Side-chain preferences of a minibinder against phosphoserine phosphatase

The target was a phosphoserine phosphatase from Bacillota. Its site was mostly helical, combining aromatic and methionine side chains with several lysines and with aspartates in the adjoining loops. The binder was a helical miniprotein of 67 residues.

Target sequence: MNVYDWDKTIYDGDSSIDFYKHCLKKYPSISKYWPRQMRAMSQYKRRKITKTEMKTVFYEYFQSIPNIGQEVQIFWDENEHKIKSWYYDQKRDDDLIISASPDFLLRPMMNKLGIALIASDVNPLSGENMQENCYGPEKVRRMKLEYDINEMEEFYSDSYSDDPLAQFAQKSYLVKGDERLPW

Starting binder sequence: SSARTNFLIREFKKVIEQMAAIIAAARRRGSITKKQERELKRLFDLGHPLAAMWADRLAEGKNDEDN

This is the structural model for those sequences.
């Protein structure tokens, strides 16, 4: 089986950020979260809080989305075209996407593609992470719960932060735009 | 860069403070005027790309091993 990160790897962008931009345009009242979001970003920049804590504050805006499940579907209808064409050229039905992005955000697109997903367990109503952020070494732990990690053939990611998982693949590739470079 | 980040912080903070001031004035009056509504719309339009740029920097932190 082959394993891929999602954002900046297969998806040309960051899906959680694109979703935020989509929601801001449609629901201007989300601007009420701007003071807390600005404070959290400043605190993170000053190393007062973790990235997970900053993301939790950032996701609080989900509370103001009337039907977030429907909104995610609308989002993908508009943004599916940002899935990179090279992935479709090599796609297999047994592919696994492993991502730090919210599971509820990615799940509808993974279901449409017919491929498996491991992602961050973010509550779509509160924005809270219900488990550890699916990032770096946590990707290894999460994959071992469901798969024989030693059977991973190829691994694709845009970031060496995925090195803990990449070490288990037969071959790993660093994705830069449309290029797949040796890890 | 740090300079670009500091600029974005300053500009976003200005928008937030100006919006907060208008909202406070409308609350003291018990209603919002059409002038205040237009100014809030203008401030939202200025703030929207600033909020998006800050969110983009959050996404870049996915590749940032020091943060």

All structures and effects were computed, and none was confirmed by experiment. Each mutant was compared with the reference, the best design up to that point, beginning with the starting sequence.

1. N6D+G61K on the binder sent predicted binding far below the reference. Binder Asn6, in helix 1, had hydrogen-bonded to target Lys45, and the backbone of binder Gly61, in a loop, to target Lys51. The mutant could not be placed reliably on the target. Glycine permits backbone shapes that lysine disfavors, which may have mattered, but the swaps were not separated. Neither was kept.

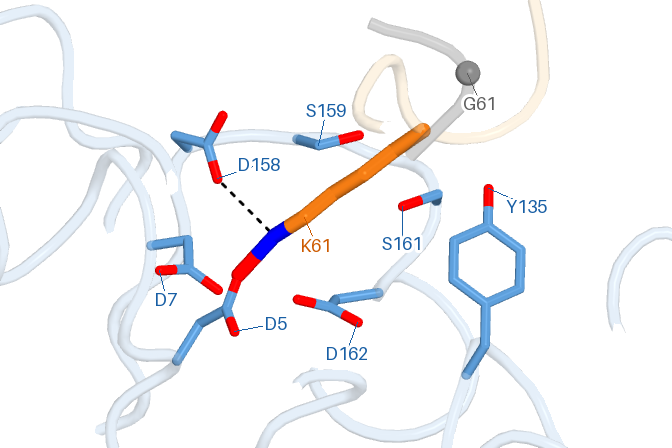
The G61K swap with target residues including Asp7, Tyr135 and Asp158, with the old residue in gray, the new in orange and the target in blue. In every panel, a dashed line is a polar contact in that particular model; only those that persist from model to model count as bonds in the text.

2. H48D+K62N greatly weakened predicted binding. Binder His48, in helix 2, had rested against target Leu24, while the backbone of binder Lys62, in helix 3, had hydrogen-bonded to target Tyr135. No dependable model of the complex emerged. A carboxylate beside leucine would plausibly be costly to desolvate, although either swap could have been responsible. The reference stood.

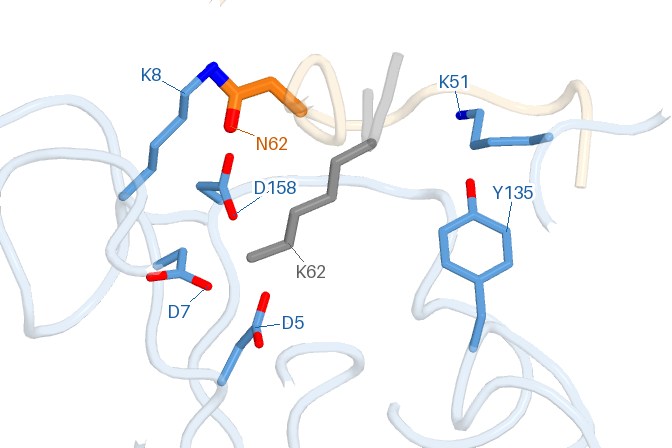
The K62N swap, overlaid on the earlier design's pose, with target residues including Lys8, Lys51 and Tyr135.

3. H48M+W54I was evaluated, and the prediction was strongly favorable. In helix 2, binder Met48 retained the histidine's contact with target Leu24 and also reached Lys25, while binder Ile54 met target Met41 as the tryptophan had. Binder Ser2 gained a hydrogen bond to target Lys45, although binder Ala51, Leu58 and Ala59 lost their packing against target Trp34, Met54 and Ile17, respectively. Flexible, nonpolar methionine may have suited the leucine and the lysine's hydrocarbon stem, but the credit belonged to the pair. This mutant became the reference.

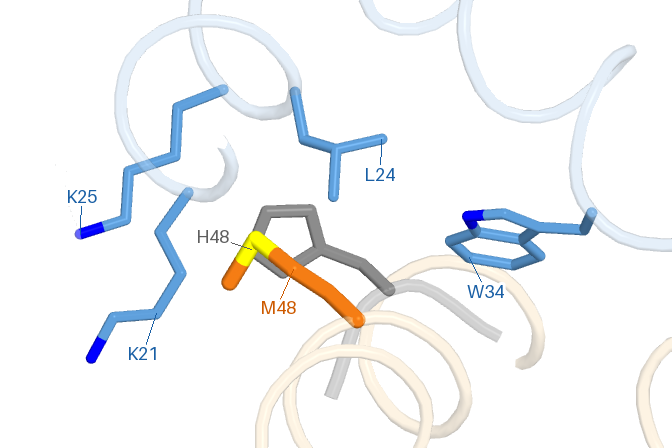
The H48M swap with target Lys21, Leu24, Lys25 and Trp34.

4. K13Y+I16M pushed modelled binding sharply downward. In helix 1, binder Tyr13 still lay against target Met38, and binder Met16 kept the isoleucine's partners, target Trp34, Pro35 and Met38. Binder Ile54 even gained contact with target Met38. The contacts therefore did not explain the loss, and both swaps were dropped.

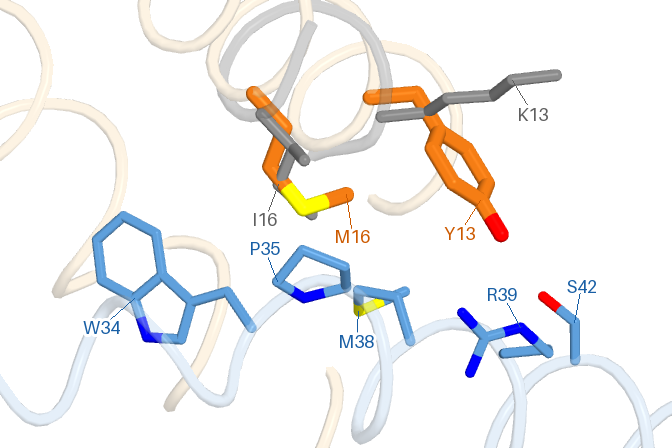
The K13Y+I16M swaps with target Trp34, Pro35, Met38, Arg39 and Ser42.

5. The effect of A52G+K62A on predicted binding was negative. Binder Ala52, in helix 2, had sat against target Lys21, whereas glycine only grazed that residue and Ile17. Binder position 62 exchanged marginal contact with target Tyr135 and Ser159 for packing against Tyr44 and Lys51, and the salt bridge from binder Asp56 moved from target Lys8 to Lys21. Glycine may have loosened the helix as well as removing a methyl group, though it was not tested alone. The reference was retained.

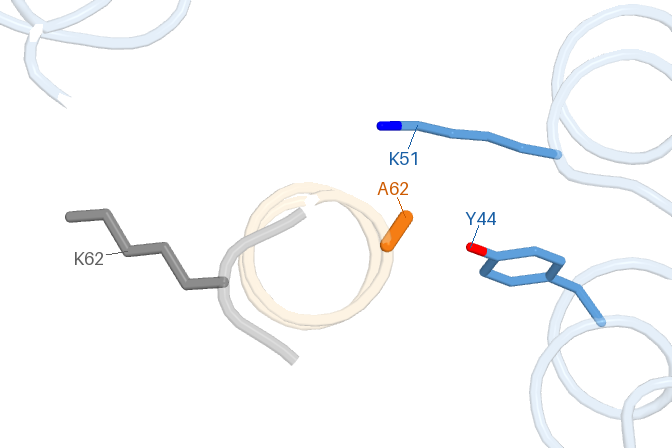
The K62A swap with target Tyr44 and Lys51, the old binder overlaid on the new pose.

6. F44V+E65D ranked as a heavy loser in computed binding. Binder Phe44, in helix 2, had spanned target Leu24, Pro28, Ser31 and Trp34, of which valine reached only Trp34. Binder position 65, in helix 3, made no persistent contact as either acid. Reduced coverage of this largely nonpolar patch was thus the likelier cause, and neither swap was carried forward.

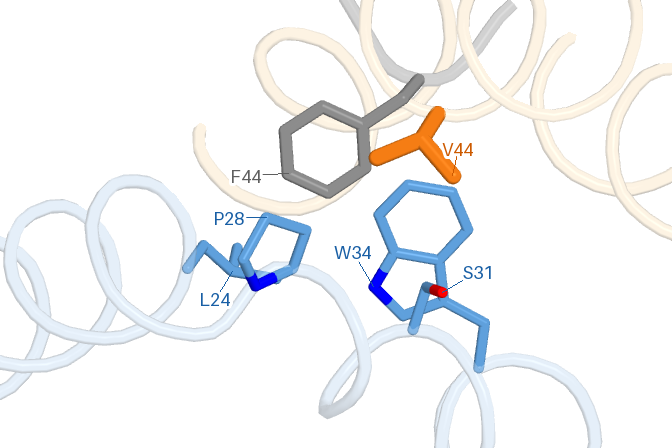
The F44V swap with target Leu24, Pro28, Ser31 and Trp34.

7. A59F+N63D on the binder raised predicted binding above the reference. Binder Ala59, in helix 2, had merely brushed target Lys51, whereas phenylalanine settled among target Ile17, Met54, Lys55, Phe58 and Tyr59. In helix 3, binder Asn63 had lacked a stable partner, but aspartate lay against target Lys45 and formed a salt bridge with it. The backbone of binder Leu58 also gained a hydrogen bond to target Lys51. Against this, binder Glu60 lost its salt bridge to target Lys8 and approached Asp7, while binder Lys62 neared target Lys8. The added contacts apparently outweighed these like-charge pairings, and both swaps entered the reference.

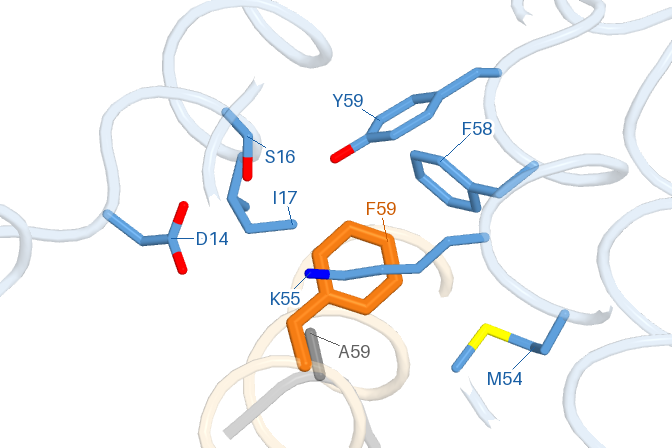
The A59F swap with target residues including Ile17, Met54, Lys55, Phe58 and Tyr59.

8. I9M+D66E severely weakened modelled binding. Binder Ile9, in helix 1, had contacted target Met38, Ser42 and Lys45, while binder Asp66, in helix 3, had no lasting partner. The mutant's placement was too uncertain to show why such modest chemical changes cost so much. Both were discarded.

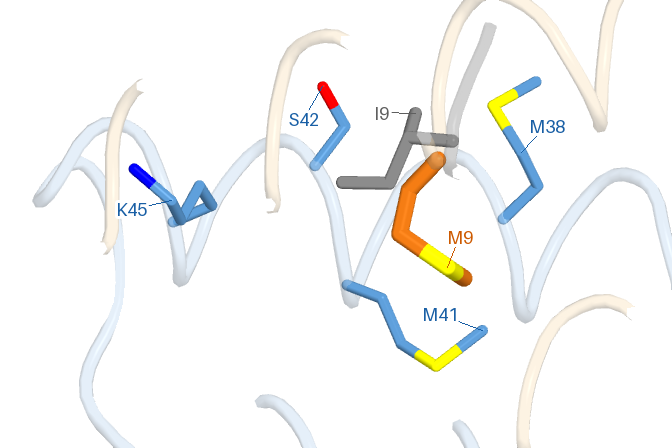
The I9M swap, overlaid on the earlier design's pose, with target Met38, Met41, Ser42 and Lys45.

9. For N6E+L43Y, the prediction was strongly unfavorable. Binder Asn6 had only skimmed target Lys45 in this reference, as binder Leu43, in helix 2, had skimmed target Trp34. No reliable pose was obtained. These light contacts did not account for the result, particularly as glutamate might have been expected to suit a nearby lysine. The reference was unchanged.

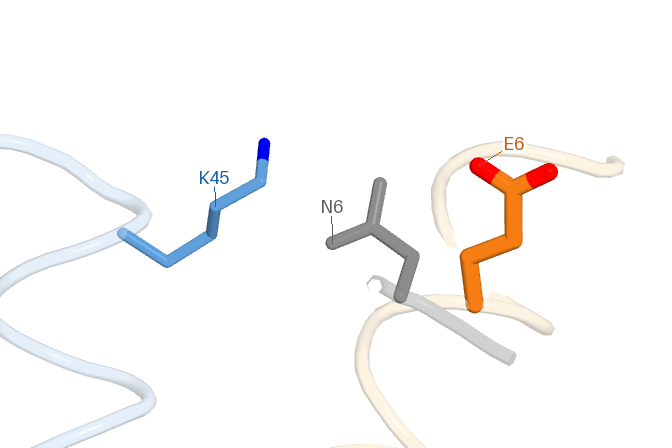
The N6E swap, overlaid on the earlier design's pose, with target Lys45.

10. F44I+D56L drove predicted binding steeply downward. The swaps removed the ring of binder Phe44 from the patch around target Trp34 and the charge of binder Asp56, also in helix 2, which had paired with target Lys8 despite lying near Asp14. The mutant had no trustworthy pose, so lost packing and a lost salt bridge were both possible explanations. It was set aside.

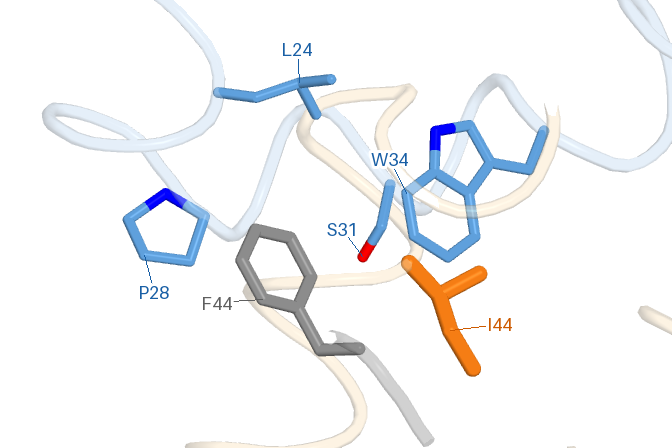
The F44I swap, overlaid on the earlier design's pose, with target Leu24, Pro28, Ser31 and Trp34.

11. The computed effect of I54L+E65I on binding was about neutral. Binder Leu54 met target Met41 as its isomer had, and binder Ile65 reached target Tyr44 and Arg47, where glutamate had made no regular contact. Among other shifts, binder Glu60 regained its salt bridge to target Lys8, while binder Asp63 lost its own to target Lys45. Gains and losses may have cancelled, and the reference stood.

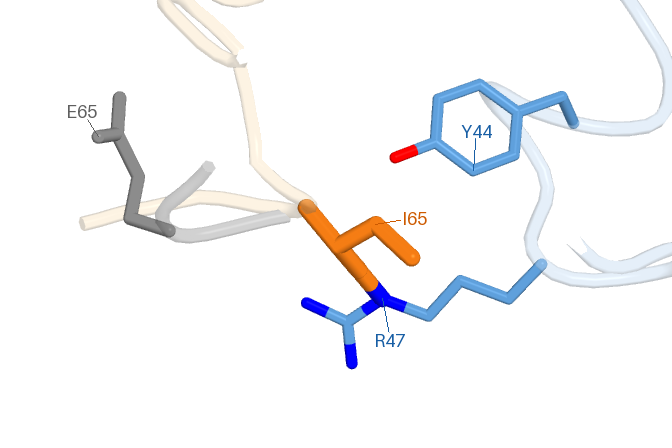
The E65I swap with target Tyr44 and Arg47, the old binder overlaid on the new pose.

12. S2V+D63S was neither a winner nor a loser in predicted binding. Binder position 2, in helix 1, traded a hydrogen bond to target Lys45 for nonpolar contact with it. Binder position 63 gave up its packing and salt bridge with that lysine, and as serine only grazed target Tyr44. The salt bridge thus appeared dispensable, which pointed to binder Phe59 as the main contributor in mutant 7, although compensation by the valine could not be excluded. Neither swap was adopted.

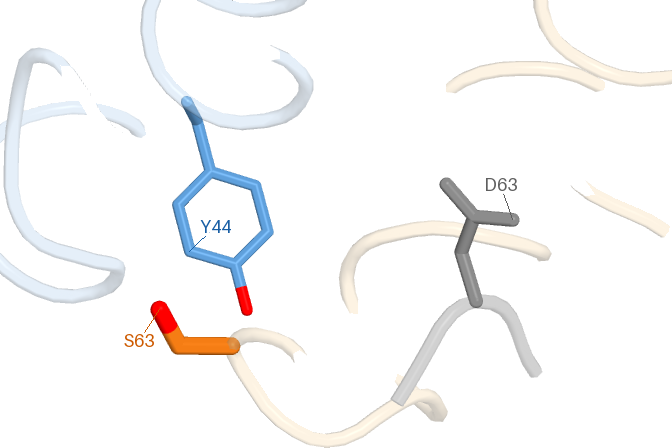
The D63S swap with target Tyr44, the old binder overlaid on the new pose.

13. I9Q+M48L on the binder left modelled binding roughly flat against the reference. Binder Gln9 only lightly touched target Met41, Ser42 and Lys45, replacing the isoleucine's firmer packing, while binder Asn6 recovered its hydrogen bond to target Lys45. Binder Leu48 kept target Leu24 and exchanged Lys25 for Lys21, consistent with a general fit for nonpolar side chains there. Isoleucine at binder position 9 seemed not to be essential, but the reference was kept.

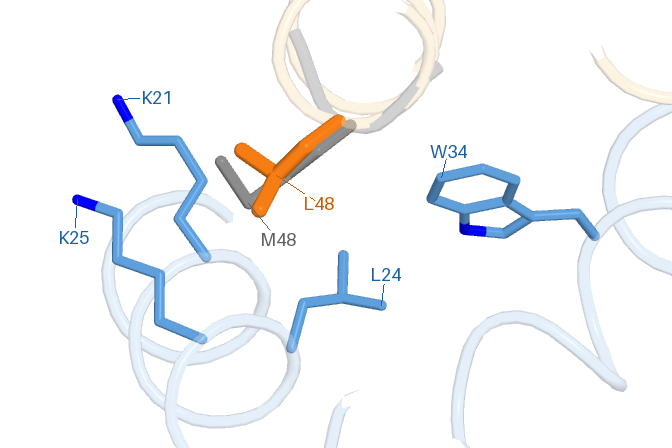
The M48L swap with target Lys21, Leu24, Lys25 and Trp34.

14. F44I+D56E left predicted binding essentially as it was. Binder Ile44 lost target Leu24 but held Pro28, Ser31 and Trp34, more than valine had managed. Binder Glu56 preserved the salt bridge to target Lys8 and added contact with Ile17, while binder Ile9 lost target Ser42. Because mutant 10 differed only in having leucine at binder position 56, an acid there appeared important, at least alongside Ile44. The reference did not change.

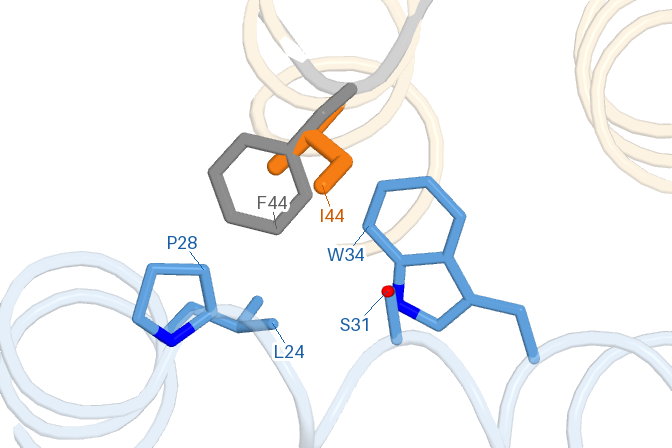
The F44I swap with target Leu24, Pro28, Ser31 and Trp34.

15. E65K+D66R was evaluated, and the prediction was about neutral. Neither original residue had engaged the target consistently, nor did binder Lys65. Binder Arg66 hydrogen-bonded to the backbone of target Tyr44, Ile49 and Lys51 and lay against Tyr44 and the like-charged Arg47. Binder Asn67 added backbone hydrogen bonds to target Lys51 and Thr52, while binder Asp63 lost its packing against target Lys45. Repulsion, or the cost of ordering the chain end, may have offset the new bonds. The swaps were not retained.

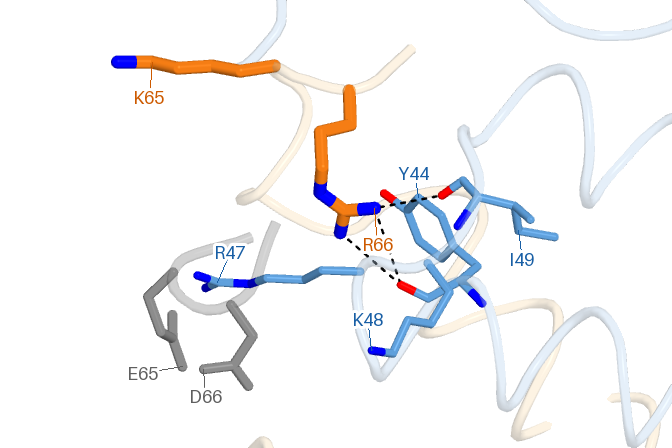
The E65K+D66R swaps with target Tyr44, Arg47, Lys48 and Ile49, the old binder overlaid on the new pose.

The best design overall was mutant 7, which carried H48M+W54I+A59F+N63D relative to the start. It ranked far above the start in predicted binding, and its interface was modelled with confidence.

Final binder sequence: SSARTNFLIREFKKVIEQMAAIIAAARRRGSITKKQERELKRLFDLGMPLAAMIADRLFEGKDDEDN

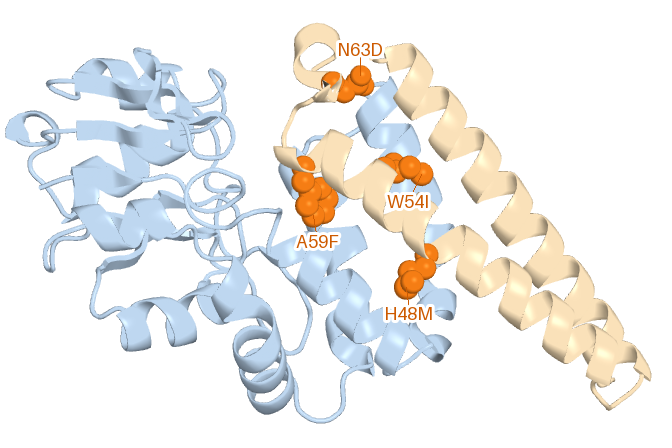
The whole final complex, with the target in pale blue, the binder in pale orange and the side chains that differ from the start as orange spheres.

The predictions favored a broad nonpolar face on the binder's first two helices. In helix 1, binder Phe12, Ile16 and Met19 together covered target Trp34, Pro35 and Met38. In helix 2, the preferred binder residues were phenylalanine at 44 (with isoleucine tolerated) beside target Pro28 and Trp34, methionine or leucine at 48 beside target Leu24, isoleucine or leucine at 54 beside target Met41, and phenylalanine at 59 among target Ile17, Met54 and Phe58. Aspartate or glutamate at binder position 56 complemented target Lys8, whereas extra contacts from the binder's C-terminus brought no predicted gain.

Since every swap was made in a pair, the liabilities were less firmly assigned. The predictions disfavored binders with valine at 44, aspartate at 48, glycine at 52, leucine at 56 or lysine in place of Gly61. For reasons the contacts did not reveal, they also disfavored those carrying an acid at position 6, K13Y+I16M or I9M+D66E.